# Fitting a minibinder to a MYND-type domain-containing protein

The chemical problem at this site was a mixed surface. On this MYND-type domain-containing protein from Sordariomycetes, largely nonpolar strands lay beside loops carrying charges, amides and exposed backbone. A 64-residue minibinder had to cover the greasy parts while leaving the polar groups with partners or access to water.

Target sequence: MSKPLPDFSNIELFPSFAIIPELAHDAPVVEAAAPKWHLLAQVKDNMTINKPTLVLNDRDDSPFALVFEGLDRDALDLKGLGFRKGCTAVIPNAIRVKPAKEGQRGFVRIEKGQDQSVKAVPGPLARVLEVAGKVKGDMCETCSGQGEGTLKSCTGCGRVGYCSKECQVKGWSEGGHKTDCKILKALNEIFN

Starting binder: GIVEELKERAKKVLEKYPNAPEEEKKDFEKSIKKLEKALGGDEKEVKQLISDARKAIELIKFLN

Modelled complex:
Amino acid sequence: MSKPLPDFSNIELFPSFAIIPELAHDAPVVEAAAPKWHLLAQVKDNMTINKPTLVLNDRDDSPFALVFEGLDRDALDLKGLGFRKGCTAVIPNAIRVKPAKEGQRGFVRIEKGQDQSVKAVPGPLARVLEVAGKVKGDMCETCSGQGEGTLKSCTGCGRVGYCSKECQVKGWSEGGHKTDCKILKALNEIFN
Amino acid sequence: GIVEELKERAKKVLEKYPNAPEEEKKDFEKSIKKLEKALGGDEKEVKQLISDARKAIELIKFLN
Repeated sequence: MSKPLPDFSNIELFPSFAIIPELAHDAPVVEAAAPKWHLLAQVKDNMTINKPTLVLNDRDDSPFALVFEGLDRDALDLKGLGFRKGCTAVIPNAIRVKPAKEGQRGFVRIEKGQDQSVKAVPGPLARVLEVAGKVKGDMCETCSGQGEGTLKSCTGCGRVGYCSKECQVKGWSEGGHKTDCKILKALNEIFN
Repeated sequence: GIVEELKERAKKVLEKYPNAPEEEKKDFEKSIKKLEKALGGDEKEVKQLISDARKAIELIKFLN
């Protein structure tokens, strides 16, 4: 099996928008760093006017804007990159920019040159969290049996096993794995 | 018309959120100025400029 997915319930590694670190509105550009935490949020809308911009809700249903600084409106194909309404964004080292004036909410800014670090998962946030928490890999995903020997892993995501071809077909077409496989595959690429 | 409607919506939003960010206010003003010049012309351009103005109003809400 692939190495375990992260524990998305760990608030230190997967903070909500309210908990992420904050920068002053006039703080210097933050340099790229290895990911230490990730903000997970569901894409609600493409709000691009002059810079690529998304509006998202975090796991606590708190809305915020994600702004890609230093890029013109056409510099990123947000839809083609997978940032479609109903998909999940994974934002490494997300920082809330403190508003310049009282009463403003603040937003998440992606510095010029760091846009490629933001990744998309093809599924709603609630499903992403649910699927990641429920996949165990030690029993058949369809029938919960163990079979005669080793389970046969899904070649797409490597995260679920089946005791037979019949269970594989049923899990794919009736158990919802066709959709979940895409989510798990994206999570493998982001966190492996 | 549509310009007056959008200005009225923006006025209401700014009354509710008086500390709105200046960049988003500028985006709205630019979109409206472009829209005023484009009225009566290319329908696709007019639709895009209306969309930009509406987005600017919504961003003012989300950033407050």

Every structure here, and every gain, loss or tie, was estimated by computation rather than measured. A script chose the mutations, always in the binder, and each mutant was compared with the working design, meaning the best one up to that point.

## Isoleucine in place of Lys55

Lys55, in the binder's third helix, lay against the target's Met47 and Ile49 and hydrogen-bonded to the backbone of its Thr48. With isoleucine there, much of the predicted affinity was lost.

The mutant had no reliable placement on the target. Lysine offers a flexible hydrocarbon stem with a polar tip, and a short, branched side chain probably could not reach along this loop in the same way. The starting binder remained the working design.

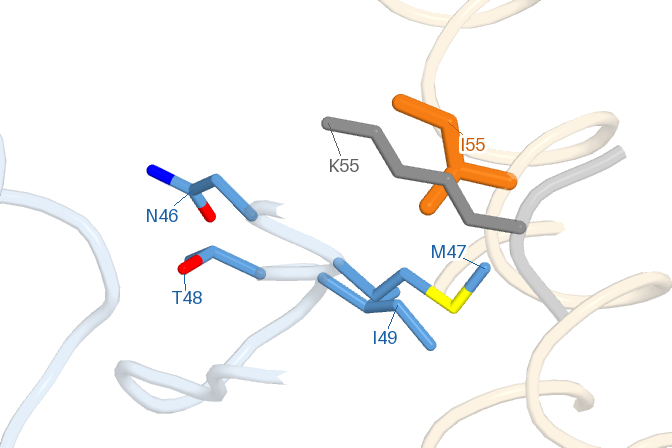
Isoleucine in place of Lys55 near the target's Met47, Thr48 and Ile49, with the old side chain gray, the new one orange and target residues blue. Throughout, dashed lines are the polar contacts of just the one model drawn; the description keeps to bonds found in a majority of the models.

## Alanine, methionine, leucine and isoleucine in place of Pro21, Glu23, Ala56 and Leu63

The binder's Pro21 rested on the target's Gln104, Glu23 formed a salt bridge with target Lys51, Ala56 grazed target Ile49, and Leu63 made a backbone hydrogen bond with target Arg105. Together, the four mutations were a large predicted loss for binding.

No trustworthy complex emerged, and the set was dropped. Removing proline may have loosened the binder's loop, or isoleucine may have fitted poorly at the helix end, but the effects could not be separated.

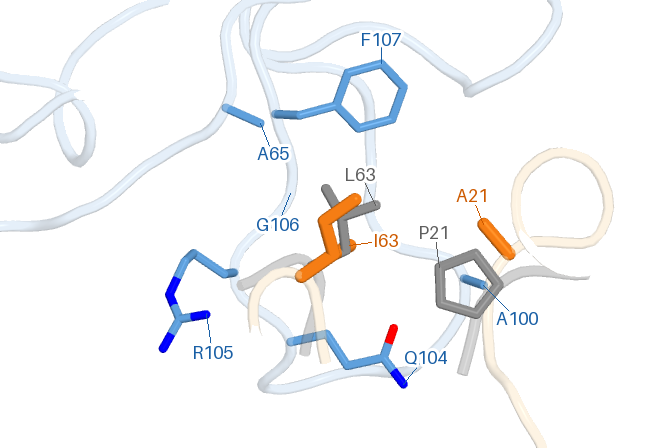
Isoleucine in place of Leu63 and alanine in place of Pro21, with the target's Ala65, Gln104, Arg105 and Phe107.

## Valine, leucine, histidine and lysine in place of Asn19, Glu22, Glu23 and Leu59

The binder's Asn19 touched the target's Lys101 and hydrogen-bonded with its Glu102 and Gln104. Glu22 brushed that same lysine, Glu23 paired with target Lys51, and Leu59 sat on target Met47. Predicted engagement of the target by this mutant waned.

Its position was uncertain, and it was set aside. It put hydrocarbon beside a polar loop and a charge beside methionine, either of which could have hurt.

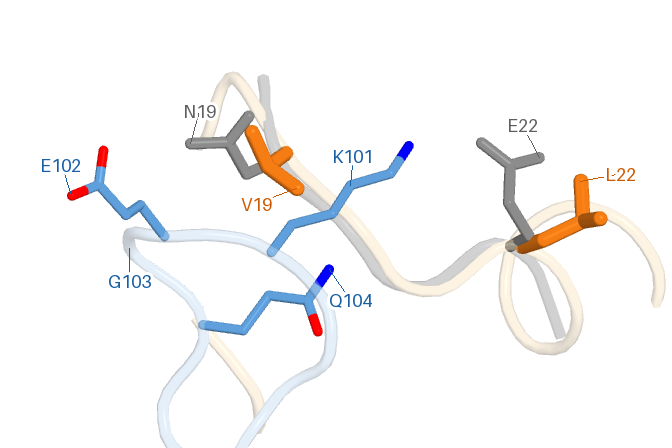
Valine in place of Asn19 and leucine in place of Glu22, overlaid on the earlier pose beside target residues Lys101 to Gln104.

## Valine in place of Ala56

The binder's Ala56 only just reached the target's Ile49. Here it alone was changed, to valine, and the computed outcome for binding was a decline.

The mutant did not settle convincingly on the target, so alanine stayed. Valine branches right beside the backbone, which helices tolerate poorly, and it may have paid that price while adding little reach.

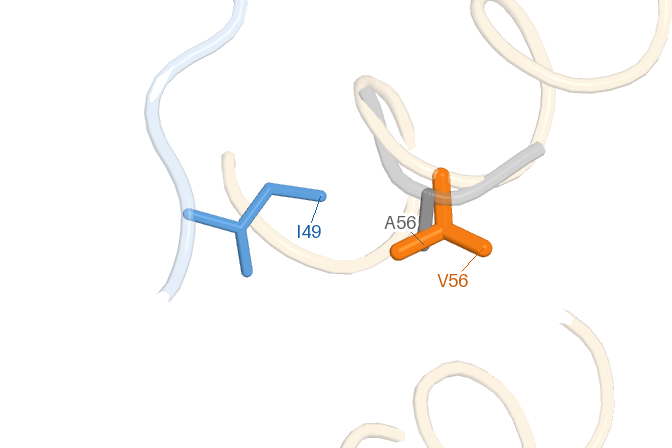
Valine in place of Ala56, next to the target's Ile49.

## Tyrosine in place of Lys55

This mutant again replaced the binder lysine that spanned the target's Met47, Thr48 and Ile49, now with tyrosine. The predicted verdict was much worse.

There was no dependable pose to inspect. Since both a branched aliphatic side chain and an aromatic one had fared badly, I inferred that lysine's slender shape, its charge or both mattered. It was retained.

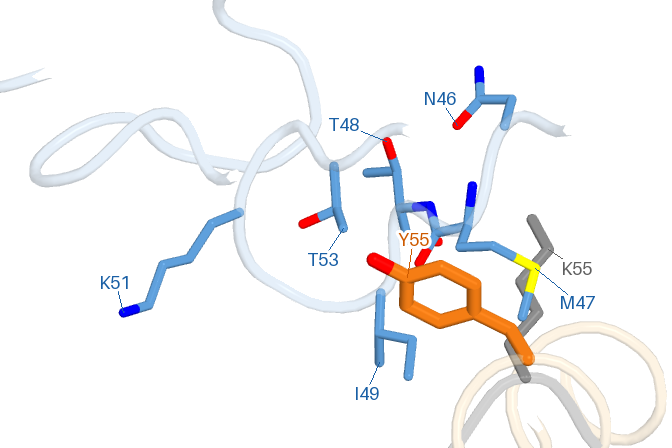
Tyrosine in place of Lys55, overlaid on the earlier pose near the target's Met47, Thr48, Ile49 and Lys51.

## Threonine, valine, phenylalanine and leucine in place of Pro18, Glu23, Glu24 and Ala56

The binder's Pro18 and Glu24 had no steady contact with the target. Glu23 held the salt bridge to target Lys51, and Ala56 skimmed target Ile49. Against the target, this form was predicted to perform better than the working design, and all four mutations were carried forward.

On the second helix, Val23 now packed against the target's Phe107, and Phe24 covered its Ala65 and Val67. Leu56 settled onto target Ile49, while Thr18 merely brushed target Gln104. Trading two carboxylates for hydrocarbon beside a nonpolar patch plausibly helped, although no one mutation could be credited. Leu56 had also appeared in an earlier, unfavorable set.

The rest of the interface shifted too. The binder's Asn19 moved its backbone hydrogen bond from target Gln104 to Arg105, Glu22 picked up Gln104, and Phe62 reached target Lys44. Binder Asp27 and Lys55 lost their hydrogen bonds to target Asn50 and Thr48, respectively, so neither those bonds nor the Lys51 salt bridge seemed indispensable.

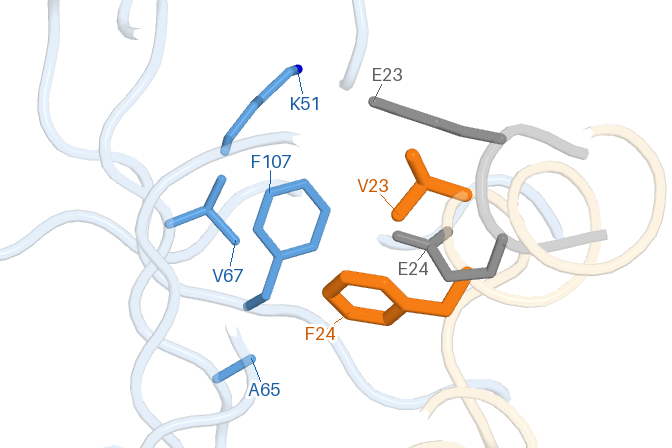
Valine in place of Glu23 and phenylalanine in place of Glu24, with the target's Lys51, Ala65, Val67 and Phe107.

## Asparagine, isoleucine, threonine and glutamine in place of Ala20, Val23, Asp27 and Glu58

The binder's Val23 sat on the target's Phe107, while Ala20, Asp27 and Glu58 made glancing contacts with target Gln104, Asn50 and Met47, respectively. As a result of the four mutations, predicted affinity fell sharply.

No credible arrangement was found, and the old contacts did not explain so large a drop from such modest substitutions. None was kept.

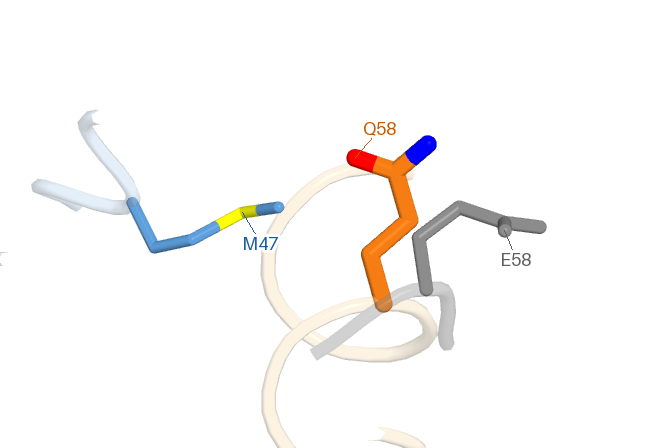
Glutamine in place of Glu58, beside the target's Met47.

## Methionine in place of Asn64

Asn64, the binder's C-terminal residue, hydrogen-bonded through its backbone to the target's Arg105. Methionine there was a heavy loss for modelled binding.

The mutant could not be placed with confidence and was discarded. Methionine has the same backbone, so that contact offered no direct explanation. Asparagine often caps helices and may have helped shape this terminus.

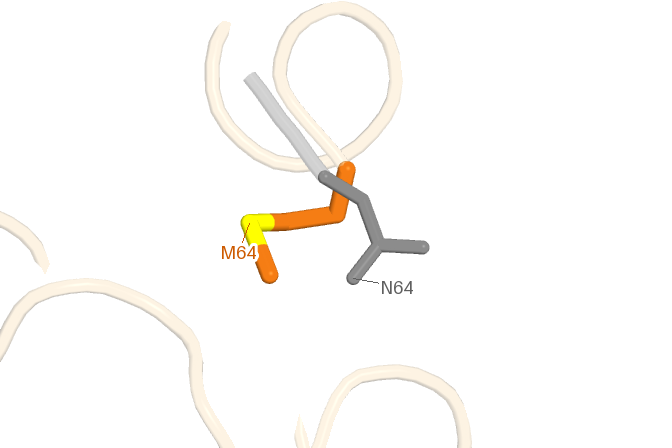
Methionine in place of Asn64, overlaid on the earlier pose, with no target residue close enough to draw.

## Serine in place of Glu22

In the working design, Glu22 lay against the target's Ala100, formed a salt bridge with its Lys101 and hydrogen-bonded to its Gln104. With serine, predicted engagement of the target weakened greatly.

No well-defined complex resulted. Serine is polar but short and uncharged, so it probably could not bridge those residues as glutamate had. Glutamate stayed.

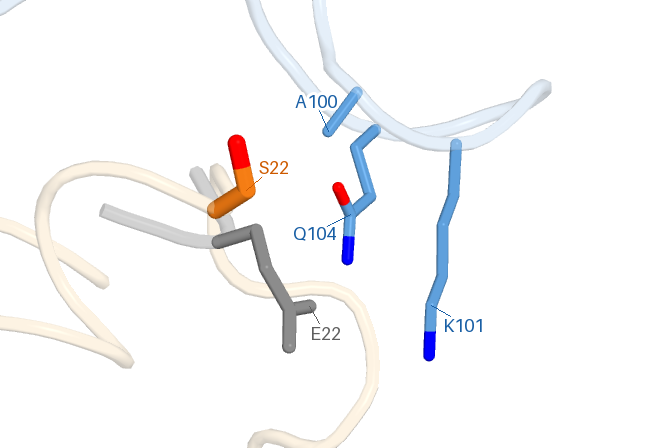
Serine in place of Glu22, overlaid on the earlier pose near the target's Ala100, Lys101 and Gln104.

## Arginine, isoleucine, tryptophan and isoleucine in place of Lys55, Leu56, Glu58 and Leu63

Along the third helix, Lys55 touched the target's Met47 and Ile49, Leu56 also met Ile49, and Glu58 grazed Met47. Leu63 nestled among target Phe64, Ala65 and Arg105, keeping its backbone bond to the arginine. All four were changed at once, and the expected outcome for binding was a steep decline.

The pose was unreliable and the set was dropped. Two isoleucines in one helix, or the bulk of tryptophan, could have been responsible. Arginine was never tested alone, so this did not settle whether charge sufficed at position 55.

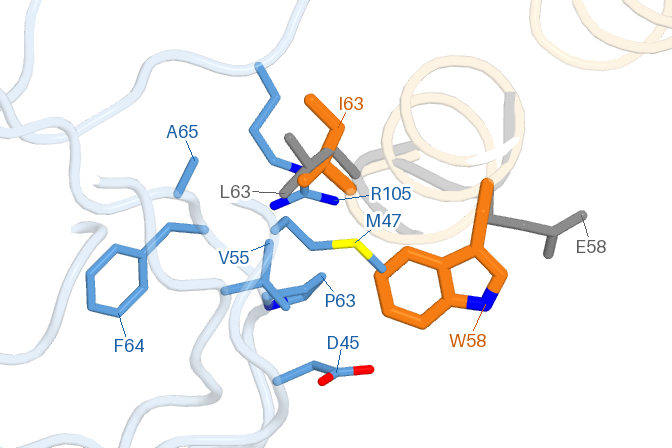
Isoleucine in place of Leu63 and tryptophan in place of Glu58, overlaid on the earlier pose with the target's Met47, Val55, Phe64, Ala65 and Arg105.

## Proline in place of Glu22

Proline replaced the binder glutamate that linked the target's Ala100, Lys101 and Gln104. The computed call was far worse.

Again there was no convincing placement, and glutamate was kept. Proline constrains the backbone, but serine had fared badly without that constraint. The simplest common explanation was the loss of a long, acidic side chain.

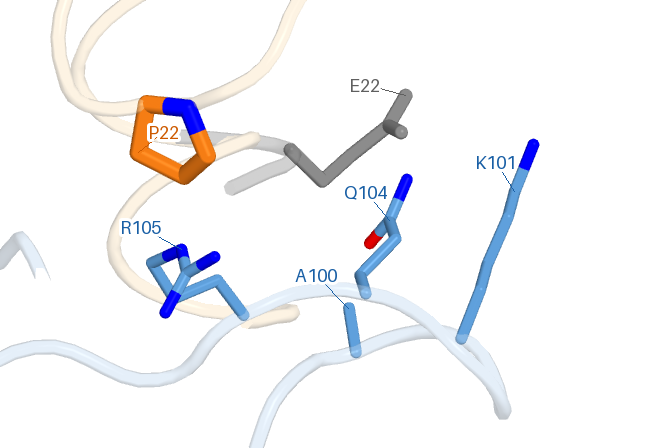
Proline in place of Glu22, overlaid on the earlier pose near the target's Ala100, Lys101, Gln104 and Arg105.

## Histidine in place of Phe62

Near the end of the third helix, Phe62 lay against the target's Lys44, Val55 and Pro63. The histidine form was predicted to outperform the working design, and took its place.

His62 kept the contact with target Val55 and exchanged the other two for Met47. The binder's Lys55 also regained its hydrogen bond to the backbone of target Thr48. Histidine made no hydrogen bond to the target itself, so its smaller, more polar ring may simply have let the helix seat more comfortably.

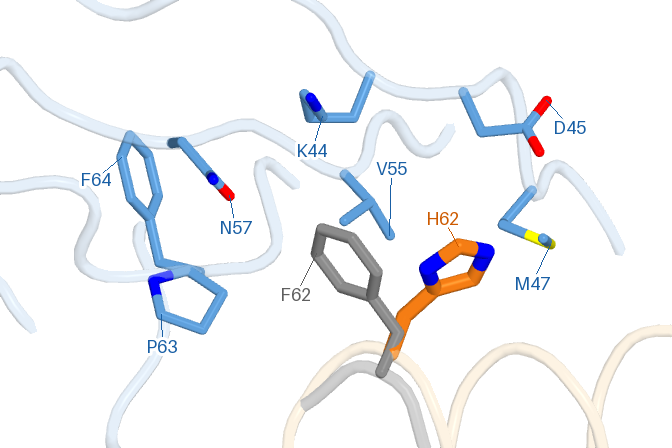
Histidine in place of Phe62, with the target's Lys44, Met47, Val55 and Pro63.

## Tyrosine in place of Leu56

The binder's Leu56 made a purely nonpolar contact with the target's Ile49. As a result of the mutation to tyrosine, predicted affinity rose substantially, and this became the working design.

Tyr56 still packed on Ile49 and added a hydrogen bond to the neighboring target Asn50. Farther along, binder Leu63 picked up packing against target Arg105. Tyrosine seemed to suit both halves of this loop, offering a ring to the isoleucine and a hydroxyl to the asparagine. Alanine, valine and leucine all lacked that combination.

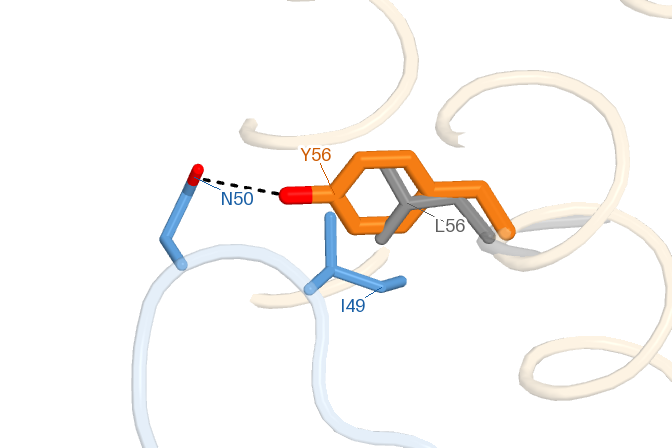
Tyrosine in place of Leu56, with the target's Ile49 and Asn50.

## Proline in place of Thr18

Thr18, in a binder loop, made only fleeting contact with the target's Gln104. Restoring the original proline was essentially neutral for predicted binding.

Pro18 formed a backbone hydrogen bond to Gln104, with no evident benefit, perhaps because water could serve as well at this edge. The tie suggested that threonine had contributed little when it arrived. The working design kept Thr18.

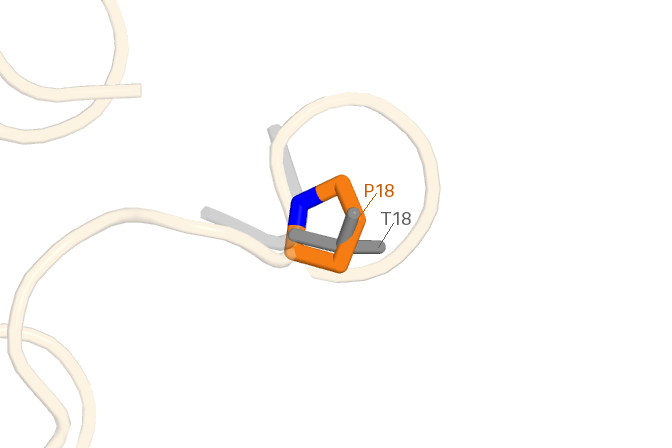
Proline in place of Thr18, with no target residue close enough to draw.

## Glutamate in place of Leu63

The binder's Leu63 was surrounded by the target's Val55, Phe64, Ala65 and Arg105, and its backbone hydrogen-bonded to that arginine. Modelled engagement by the glutamate mutant fell away steeply.

No confident complex was obtained, and leucine stayed. Despite the nearby arginine, a carboxylate would probably have shed water to enter a mostly nonpolar hollow. Both mutants with isoleucine here had also fared badly, so shape might matter too, though each carried other mutations.

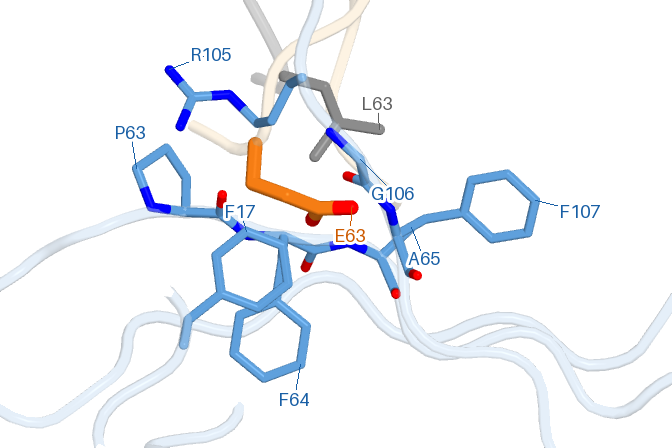
Glutamate in place of Leu63, overlaid on the earlier pose with the target's Phe64, Ala65, Arg105 and Phe107.

## The resulting design

The best design overall was the one that introduced Tyr56. It differed from the start by Thr18, Val23, Phe24, Tyr56 and His62, had a confidently modelled interface, and was predicted to bind far better.

Final binder: GIVEELKERAKKVLEKYTNAPEVFKKDFEKSIKKLEKALGGDEKEVKQLISDARKYIELIKHLN

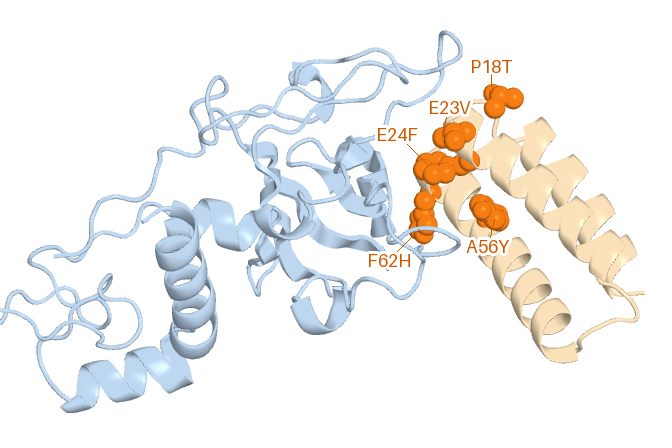
The whole final complex, with the target pale blue, the binder pale orange and the side chains that differ from the start as orange spheres.

## What this target wants from a binder

The predictions favored a third helix matched to the target's loop from Met47 to Asn50. The clearest preferences were tyrosine at binder position 56, to meet both Ile49 and Asn50, lysine at 55, and histidine over phenylalanine at 62. In the final model, binder Glu58 and Leu59 also covered target Met47, while Gln48 and Asp52 met target Arg73, the aspartate through a salt bridge.

Across the target's Val55, Phe64, Ala65, Val67 and Phe107, the predictions favored nonpolar side chains: leucine at binder position 63 and, on the evidence of a combined mutant, valine at 23 and phenylalanine at 24. The target's loop from Ala100 to Arg105 called for glutamate at binder position 22 and received backbone hydrogen bonds from positions 19, 63 and 64. Position 18 accepted either threonine or proline.

The changes predicted to be worth avoiding were isoleucine or tyrosine at binder position 55, valine at 56, serine or proline at 22, glutamate at 63 and methionine at 64. Extra hydrophobicity alone was no dependable guide, since the favored side chains matched their neighbors in reach and shape as well as polarity.